# Fitting a nanobody to the glycine cleavage system H protein

A lysine on an exposed loop, the usual carrier of a lipoyl group, is the signature of our target, the bacterial glycine cleavage system H protein. Beside it lies a nonpolar patch bordered by acidic side chains. What should a nanobody bring to such a surface?

The target sequence: MKFTKDHEWVEITGNEAFVGITAYAAEALGDVVFVEIPDVGKTLKKGDSFAVVESVKAASDVYAPVSGEVIEANTDLSGAPETINAVPEAGGWIAKIKLSDVSELDALMDRAAYEDYLSTL

The starting nanobody: ELQLVESGGGLVQAGGSLTVSCAASGRTLVIIGFGWSRQAPGKERELVAVISLNGRTTYADTVKGRFTISRDNAKNTLYLQMNSLKPEDTAMYYCAAEILFRADVTYWGQGTQVTVSG

Co-folded model of the target and the binder:
Amino acid sequence: MKFTKDHEWVEITGNEAFVGITAYAAEALGDVVFVEIPDVGKTLKKGDSFAVVESVKAASDVYAPVSGEVIEANTDLSGAPETINAVPEAGGWIAKIKLSDVSELDALMDRAAYEDYLSTL
Amino acid sequence: ELQLVESGGGLVQAGGSLTVSCAASGRTLVIIGFGWSRQAPGKERELVAVISLNGRTTYADTVKGRFTISRDNAKNTLYLQMNSLKPEDTAMYYCAAEILFRADVTYWGQGTQVTVSG
């Protein structure tokens, strides 16, 4: 699993990746009450807004950590948005992306680097 | 858009105390990092204190032991309690914030003047 400074995670399998938000981000948001998931077939560039996560205290855009096409979106979040709080780095995934630029993975942090980054916050 | 408004600045005698505050308003956003910087005339802006969402604090050596940063997450308000003030603490004090999912952007207030007379 790879991470961004914006608290997104990427789980890579071949040329595909699951994407979501970290436990840190889910806790910072509080109780999630709504998720706007992306449309399947949408083409994303790294840094594009691709989802919205709304909690009782905030609504936040989530930005694509990698470029690619959305090939699957987690429709369970529409009926059970609290899944993001319960299992943010597992069942709480937001989108599955077919990667268009695998070199973008080189800039991502591993878990040890991400935990070091969190300690500076 | 997030707006930061400082208040509580003023004139104070050396050895005195003052509290400055910063109110965050506008779009409902999660502030993950909150802090104070200051700029004296003819000097570069310097970091004074930072407080994280979890309440961890960091201070510049020049203020450690005299200044206390705190935040009220329910009100989105940041405070700086300044004790044992010195003339060299005279500066414009600026509030700064970083929000969730935008770690590349720092939001700044317009500042509040603190003047310490000796």

All structures and binding effects here are model predictions, and none is an experimental finding.

At the start, the binder's CDR1 loop touches the target through Thr28 and Val30, CDR2 through Leu53, and CDR3 through Leu100 to Ala103. Every swap is made in the binder, and each variant is built from and compared with the working design, the best so far.

## Ser52Ile and Ala103Tyr

What happens when Ser52Ile and Ala103Tyr enlarge two small residues? The modelled interaction gets much weaker. Binder Ser52 only grazes target Leu121, while binder Ala103 makes a backbone hydrogen bond to target Asp6. The variant cannot be placed reliably, and neither swap can be blamed alone.

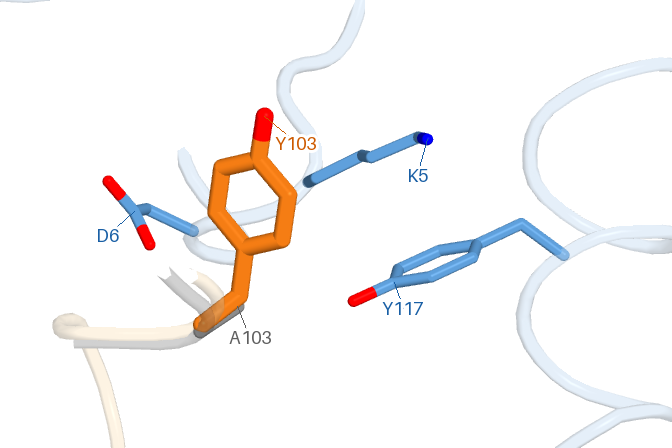
Ala103Tyr near target Lys5, Asp6 and Tyr117, with the old side chain gray, the new one orange and target residues blue. The close-ups each come from a single predicted structure, whose polar contacts are dashed; the text goes by what most predictions agree on, which may be fewer bonds.

## Leu100Lys

Can CDR3 take a charge through Leu100Lys? The predicted loss is large. Binder Leu100 rests against target Ala25 and Leu29, and with lysine no convincing complex forms. This nonpolar helix face probably offers a charge nothing to replace the water it would shed.

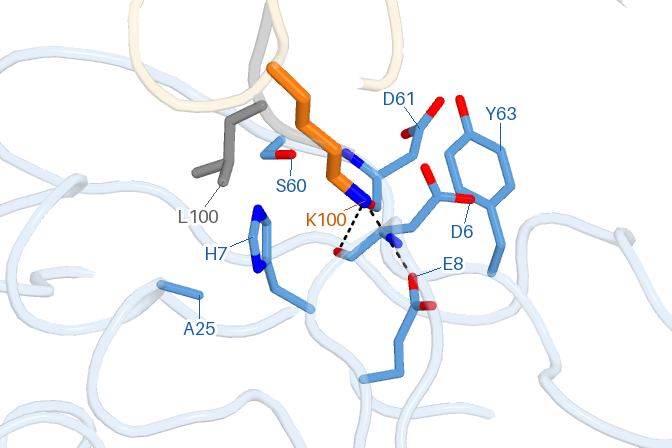
Leu100Lys with target residues including His7, Glu8 and Ala25.

## Thr28Arg

How does Thr28Arg fare in CDR1? It brings a predicted gain and enters the working design. Threonine touches only target Ala58. Arginine keeps that contact, lies along target Lys57, hydrogen-bonds to its backbone and forms a salt bridge with target Glu54. Its reach and hydrogen-bond donors plausibly suit this loop. Binder Ala103 also picks up a contact with target Lys5.

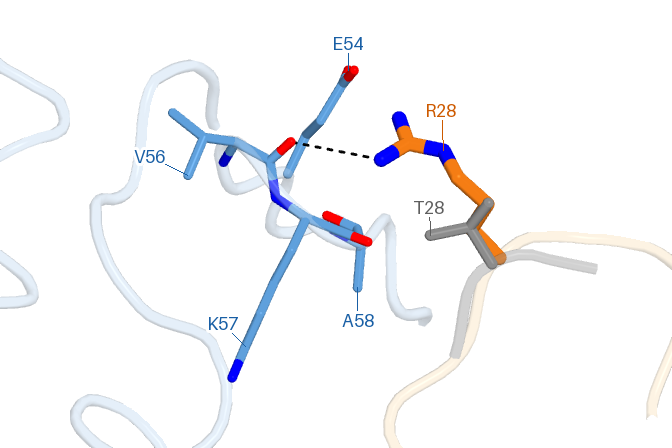
Thr28Arg beside target Glu54, Val56, Lys57 and Ala58.

## Val30Arg

And the same side chain two positions along, with Val30Arg? Here the modelled interaction weakens sharply. Binder Val30 sits against target Ala28 and Leu29, whereas the arginine variant finds no dependable position. A long, charged group seems poorly matched to these hydrocarbon neighbours.

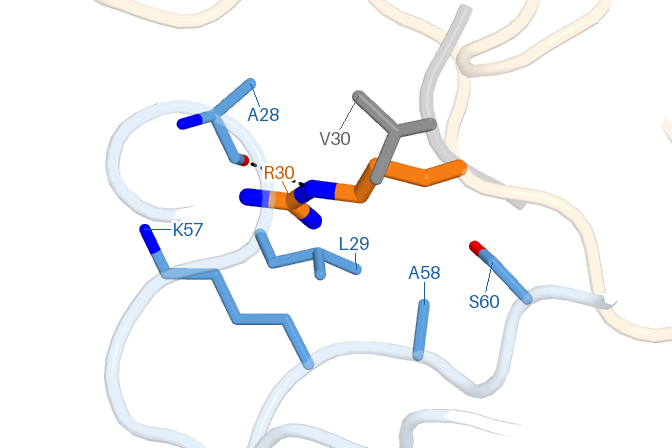
Val30Arg with target residues including Ala28, Leu29 and Lys57.

## Phe101Ile

Does Phe101Ile, one hydrophobic residue for another, matter? It does, with a large predicted loss. The binder's ring spans target Ile21, Ala25, Leu29, Ser60, Val62 and Tyr63, bridging helix and strands. Isoleucine leaves the docking uncertain, perhaps because a shorter, branched chain cannot cover that pocket.

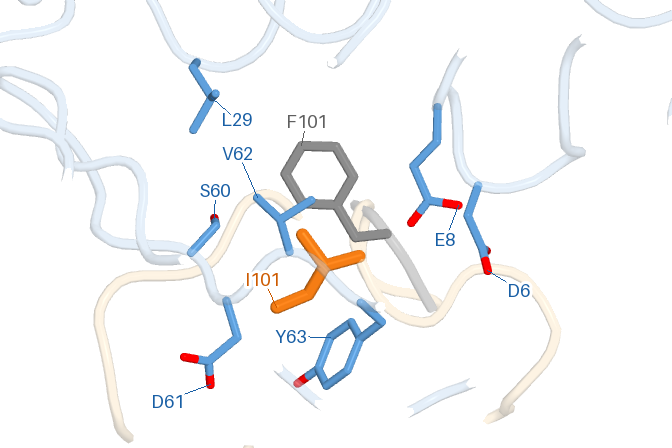
Phe101Ile laid onto the earlier design's pose, near target Leu29, Ser60, Val62 and Tyr63.

## Asn54Arg

What does Asn54Arg do in CDR2? The modelled interaction gets stronger, and the swap is carried forward alongside Arg28. Asparagine has no lasting contact, but arginine leans on target Tyr24 and forms a salt bridge with target Glu27. These partners, about a helical turn apart, apparently outweigh the contact lost between binder Ala103 and target Lys5.

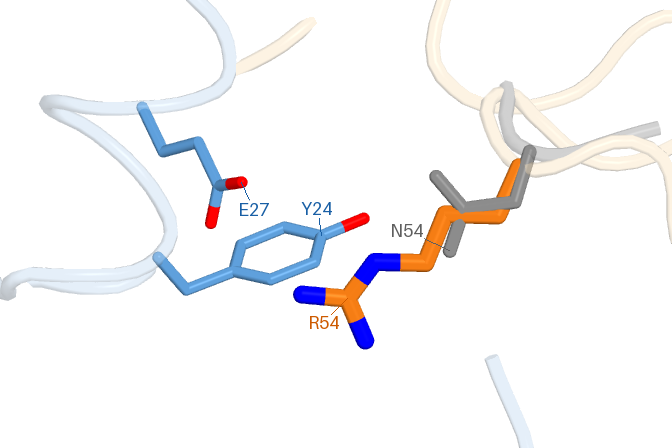
Asn54Arg beside target Tyr24 and Glu27.

## Ser52Pro and Leu53Val

Suppose the preceding residues change, through Ser52Pro and Leu53Val? A large predicted loss follows. Binder Ser52 lies at the fringe of target Leu121, and binder Leu53 covers target Ala28. The variant has no trustworthy placement. Proline might distort the loop or valine might fall short, but the pair does not separate these ideas.

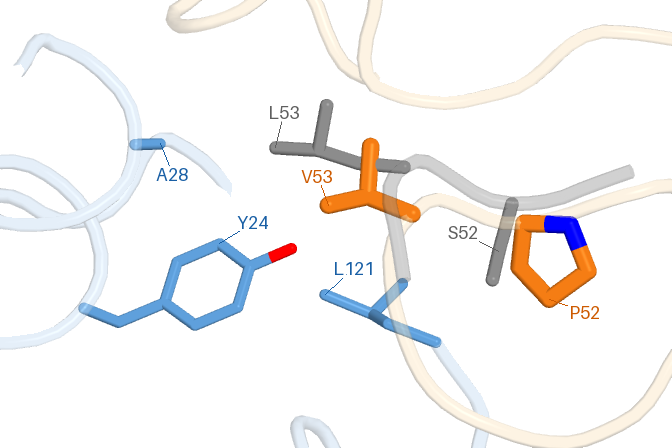
Ser52Pro and Leu53Val near target Tyr24, Ala28 and Leu121.

## Arg28Ile and Leu53Ile

What about two isoleucines, Arg28Ile and Leu53Ile? The modelled interaction gets weaker. In the working design, binder Arg28 lies against target Lys57 and hydrogen-bonds to the backbone there and at Ala59. Isoleucine instead only touches target Ala58, while binder position 53 still meets target Ala28. The missing hydrogen bonds are a likely cause, though neither swap is tested alone.

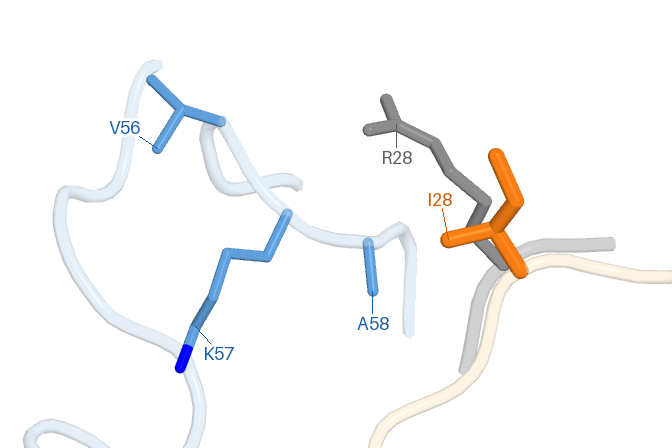
Arg28Ile beside target Val56, Lys57 and Ala58.

## Phe101Leu

Can leucine stand in for the ring, in Phe101Leu? No, predicted binding is far weaker. Leucine keeps target Ile21, Ser60 and Val62 and adds His7, but loses Ala25, Leu29 and Tyr63. Elsewhere, binder Arg28 regains its salt bridge to target Glu54, and binder Leu100 reaches target Ala28. Neither seems to make up for a partly filled pocket.

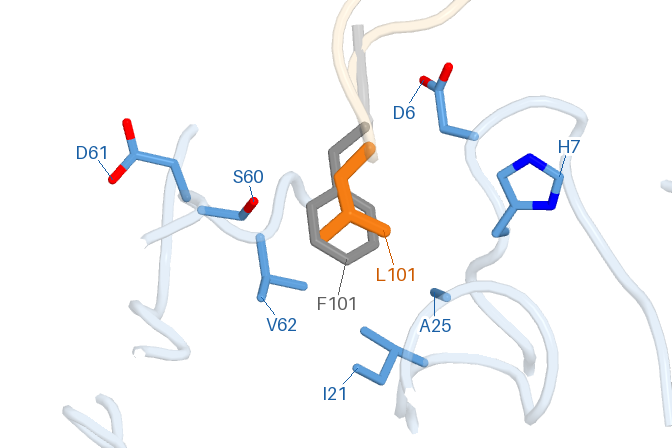
Phe101Leu with target residues including His7, Ile21, Ser60 and Val62.

## Phe101Asn

Where does the polar swap Phe101Asn lead? To another large predicted loss, with no settled binding geometry. A small amide presumably cannot replace the ring's broad contact with target residues such as Ile21, Leu29 and Val62, and it is costly to bury.

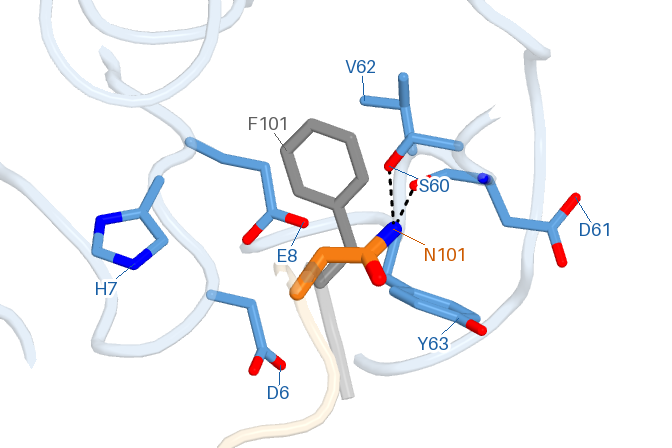
Phe101Asn with target residues including Ser60, Val62 and Tyr63.

## Val30Thr and Leu53Tyr

What comes of adding hydroxyl groups with Val30Thr and Leu53Tyr? The result is a predicted loss. Binder Thr30 keeps target Ala28 but gives up Leu29. Binder Tyr53 retains target Ala28 and adds packing and a hydrogen bond to the backbone at Glu27. Binder Ile32 gains target Tyr24, while binder Arg28 loses its backbone bond to target Ala59. The lost contacts may matter more than the new ones, although the two swaps cannot be disentangled.

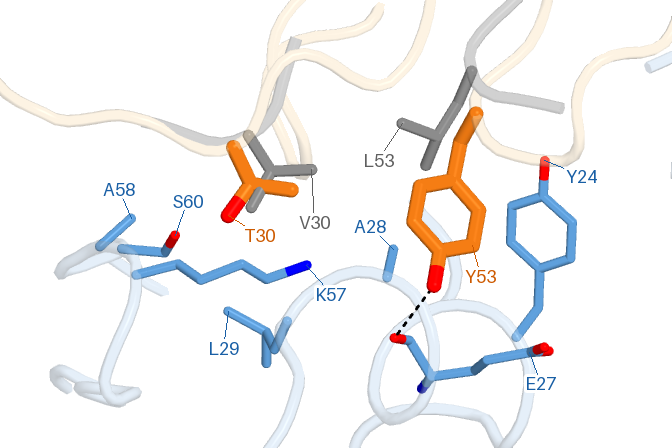
Val30Thr and Leu53Tyr with target residues including Glu27, Ala28 and Leu29.

## Ser52Asp

Is Ser52Asp, a small acid at the edge of the site, felt at all? The modelled interaction becomes much weaker. Serine's faint contact with target Leu121 does not explain so large an effect, and the variant offers no reliable structure to inspect. Repulsion from this acidic target is one possibility.

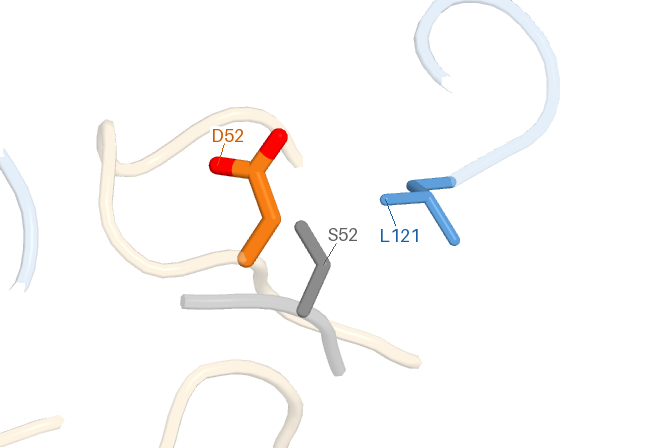
Ser52Asp near target Leu121.

## Leu100Arg

Does Leu100Arg behave differently from the lysine swap? It too gives a large predicted loss, and the nanobody's position becomes uncertain. Both results suggest that target Ala25 and Leu29, which leucine covers, need an uncharged partner.

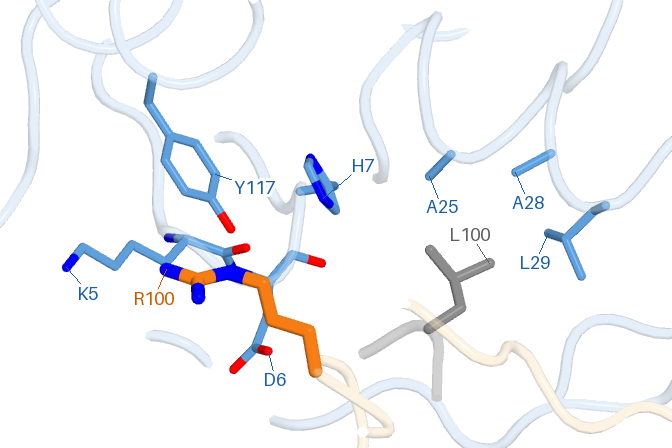
Leu100Arg laid onto the earlier design's pose, near target His7, Ala25 and Leu29.

## Arg28Tyr and Leu100Met

How do the uncharged replacements Arg28Tyr and Leu100Met perform together? Predicted binding falls steeply, and no credible arrangement emerges. The variant removes both the arginine that bonds to the backbone of target Lys57 and the leucine against target Ala25 and Leu29. Either change could be responsible.

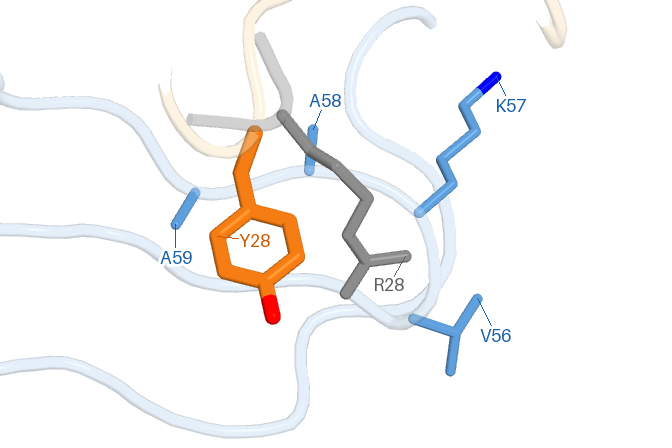
Arg28Tyr beside target Val56, Lys57, Ala58 and Ala59.

## Ser52Asp and Phe101Val

What if Ser52Asp comes with Phe101Val? The modelled interaction is far weaker. Aspartate makes no steady contact, and valine touches only target Asp6 and Tyr63, leaving most of the ring's pocket.

Binder Leu100 trades target Leu29 for packing and a backbone hydrogen bond at His7, and binder Ile32 meets target Leu121. Binder Arg54 leaves target Tyr24, and binder Ala103 loses its bond to target Asp6. The interface appears to shift, and both swaps may contribute.

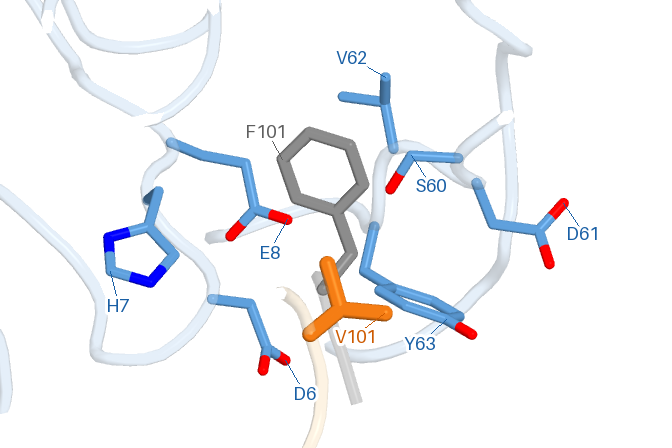
Phe101Val with target residues including Asp6, Val62 and Tyr63.

## Thr106Leu

Further along CDR3, what does Thr106Leu change? Predicted binding stays about level, and the working design keeps threonine. Neither side chain holds a contact with the target, which probably explains the indifference.

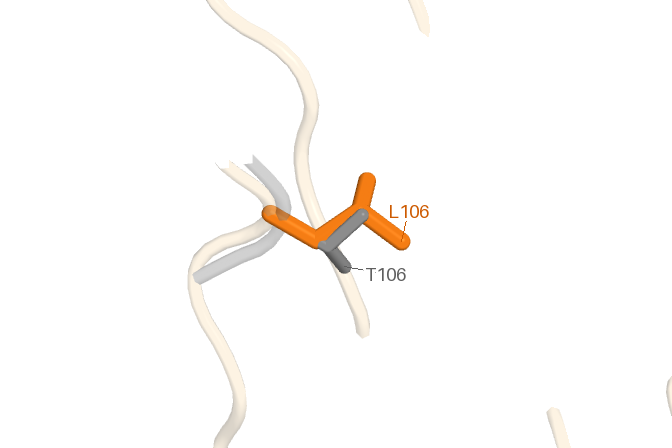
Thr106Leu, with no target residue close enough to draw.

## Phe101Glu and Arg102Val

How does CDR3 respond to Phe101Glu with Arg102Val? With a large predicted loss. Beforehand, binder Phe101 fills its pocket, while binder Arg102 rests on target Tyr63 and makes a backbone hydrogen bond to target Asp6. Afterwards the complex is poorly defined. Losing the ring and making the loop more negative near target Asp6 and Asp61 could both hurt.

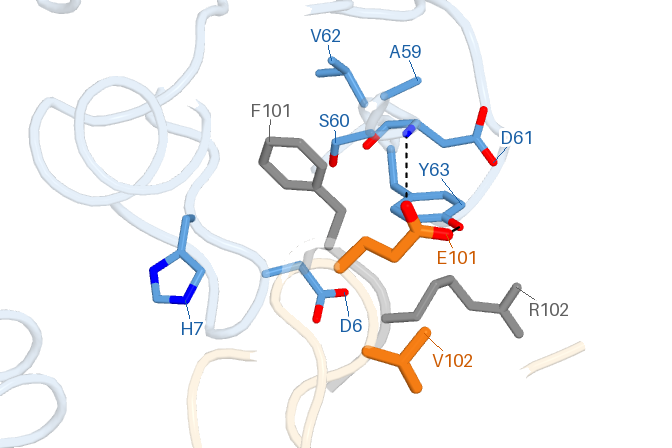
Phe101Glu and Arg102Val with target residues including Asp6, Asp61 and Tyr63.

## Ser52Trp and Ala103Arg

Is there room for Ser52Trp and Ala103Arg? The modelled interaction gets stronger, and both join the working design. Tryptophan lies against target Leu121, which serine merely brushes. Binder Arg103 keeps the backbone hydrogen bond to target Asp6 and adds packing there.

Binder Arg56 moves its hydrogen bond from the backbone of target Ser119 to that of Thr120, which it also rests against, and binder Arg28 regains target Ala58. Better coverage of the rim may explain the gain, but the credit belongs to the pair.

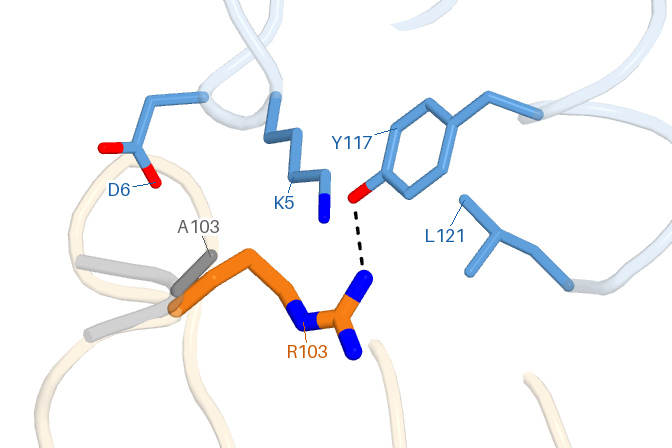
Ala103Arg near target Lys5, Asp6, Tyr117 and Leu121.

## The resulting nanobody

The best design overall carries Thr28Arg, Ser52Trp, Asn54Arg and Ala103Arg. Its modelled interaction is much stronger than the starting one, though confidence in the predicted interface is moderate.

Its sequence: ELQLVESGGGLVQAGGSLTVSCAASGRRLVIIGFGWSRQAPGKERELVAVIWLRGRTTYADTVKGRFTISRDNAKNTLYLQMNSLKPEDTAMYYCAAEILFRRDVTYWGQGTQVTVSG

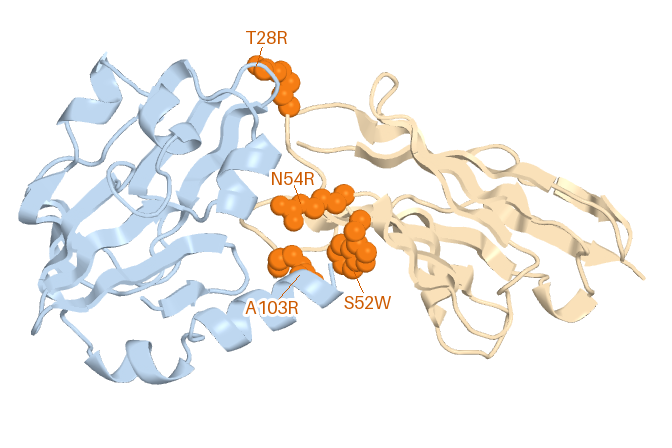
The whole final complex, with the target pale blue, the binder pale orange and side chains that differ from the start as orange spheres.

## What does this target want?

At the centre, the predictions favor nonpolar side chains. Binder Phe101 spans the pocket between helix and strands, and even leucine or isoleucine there brings a large predicted loss. Binder Leu100, Val30 and Leu53 together cover target Ala25, Ala28 and Leu29.

Around that centre, they favor arginines with partners in reach: binder Arg28 at the backbone of target Ser55 to Lys57, and binder Arg54 at target Tyr24 and Glu27. Binder Trp52 and Arg103 are favored as a pair, against target Leu121 and Asp6. The unchanged binder Arg27, Arg56 and Arg102 complete the rim, meeting target Asp61, Thr120 and Tyr63 respectively.

The predictions argue against shrinking binder Phe101, putting positive charge at binder positions 30 or 100, or placing aspartate at 52. Bulk alone does not seem enough at 52 and 103, since isoleucine with tyrosine fares badly there. The favored binder keeps its aromatic and aliphatic centre intact and carries its positive charges around the edge.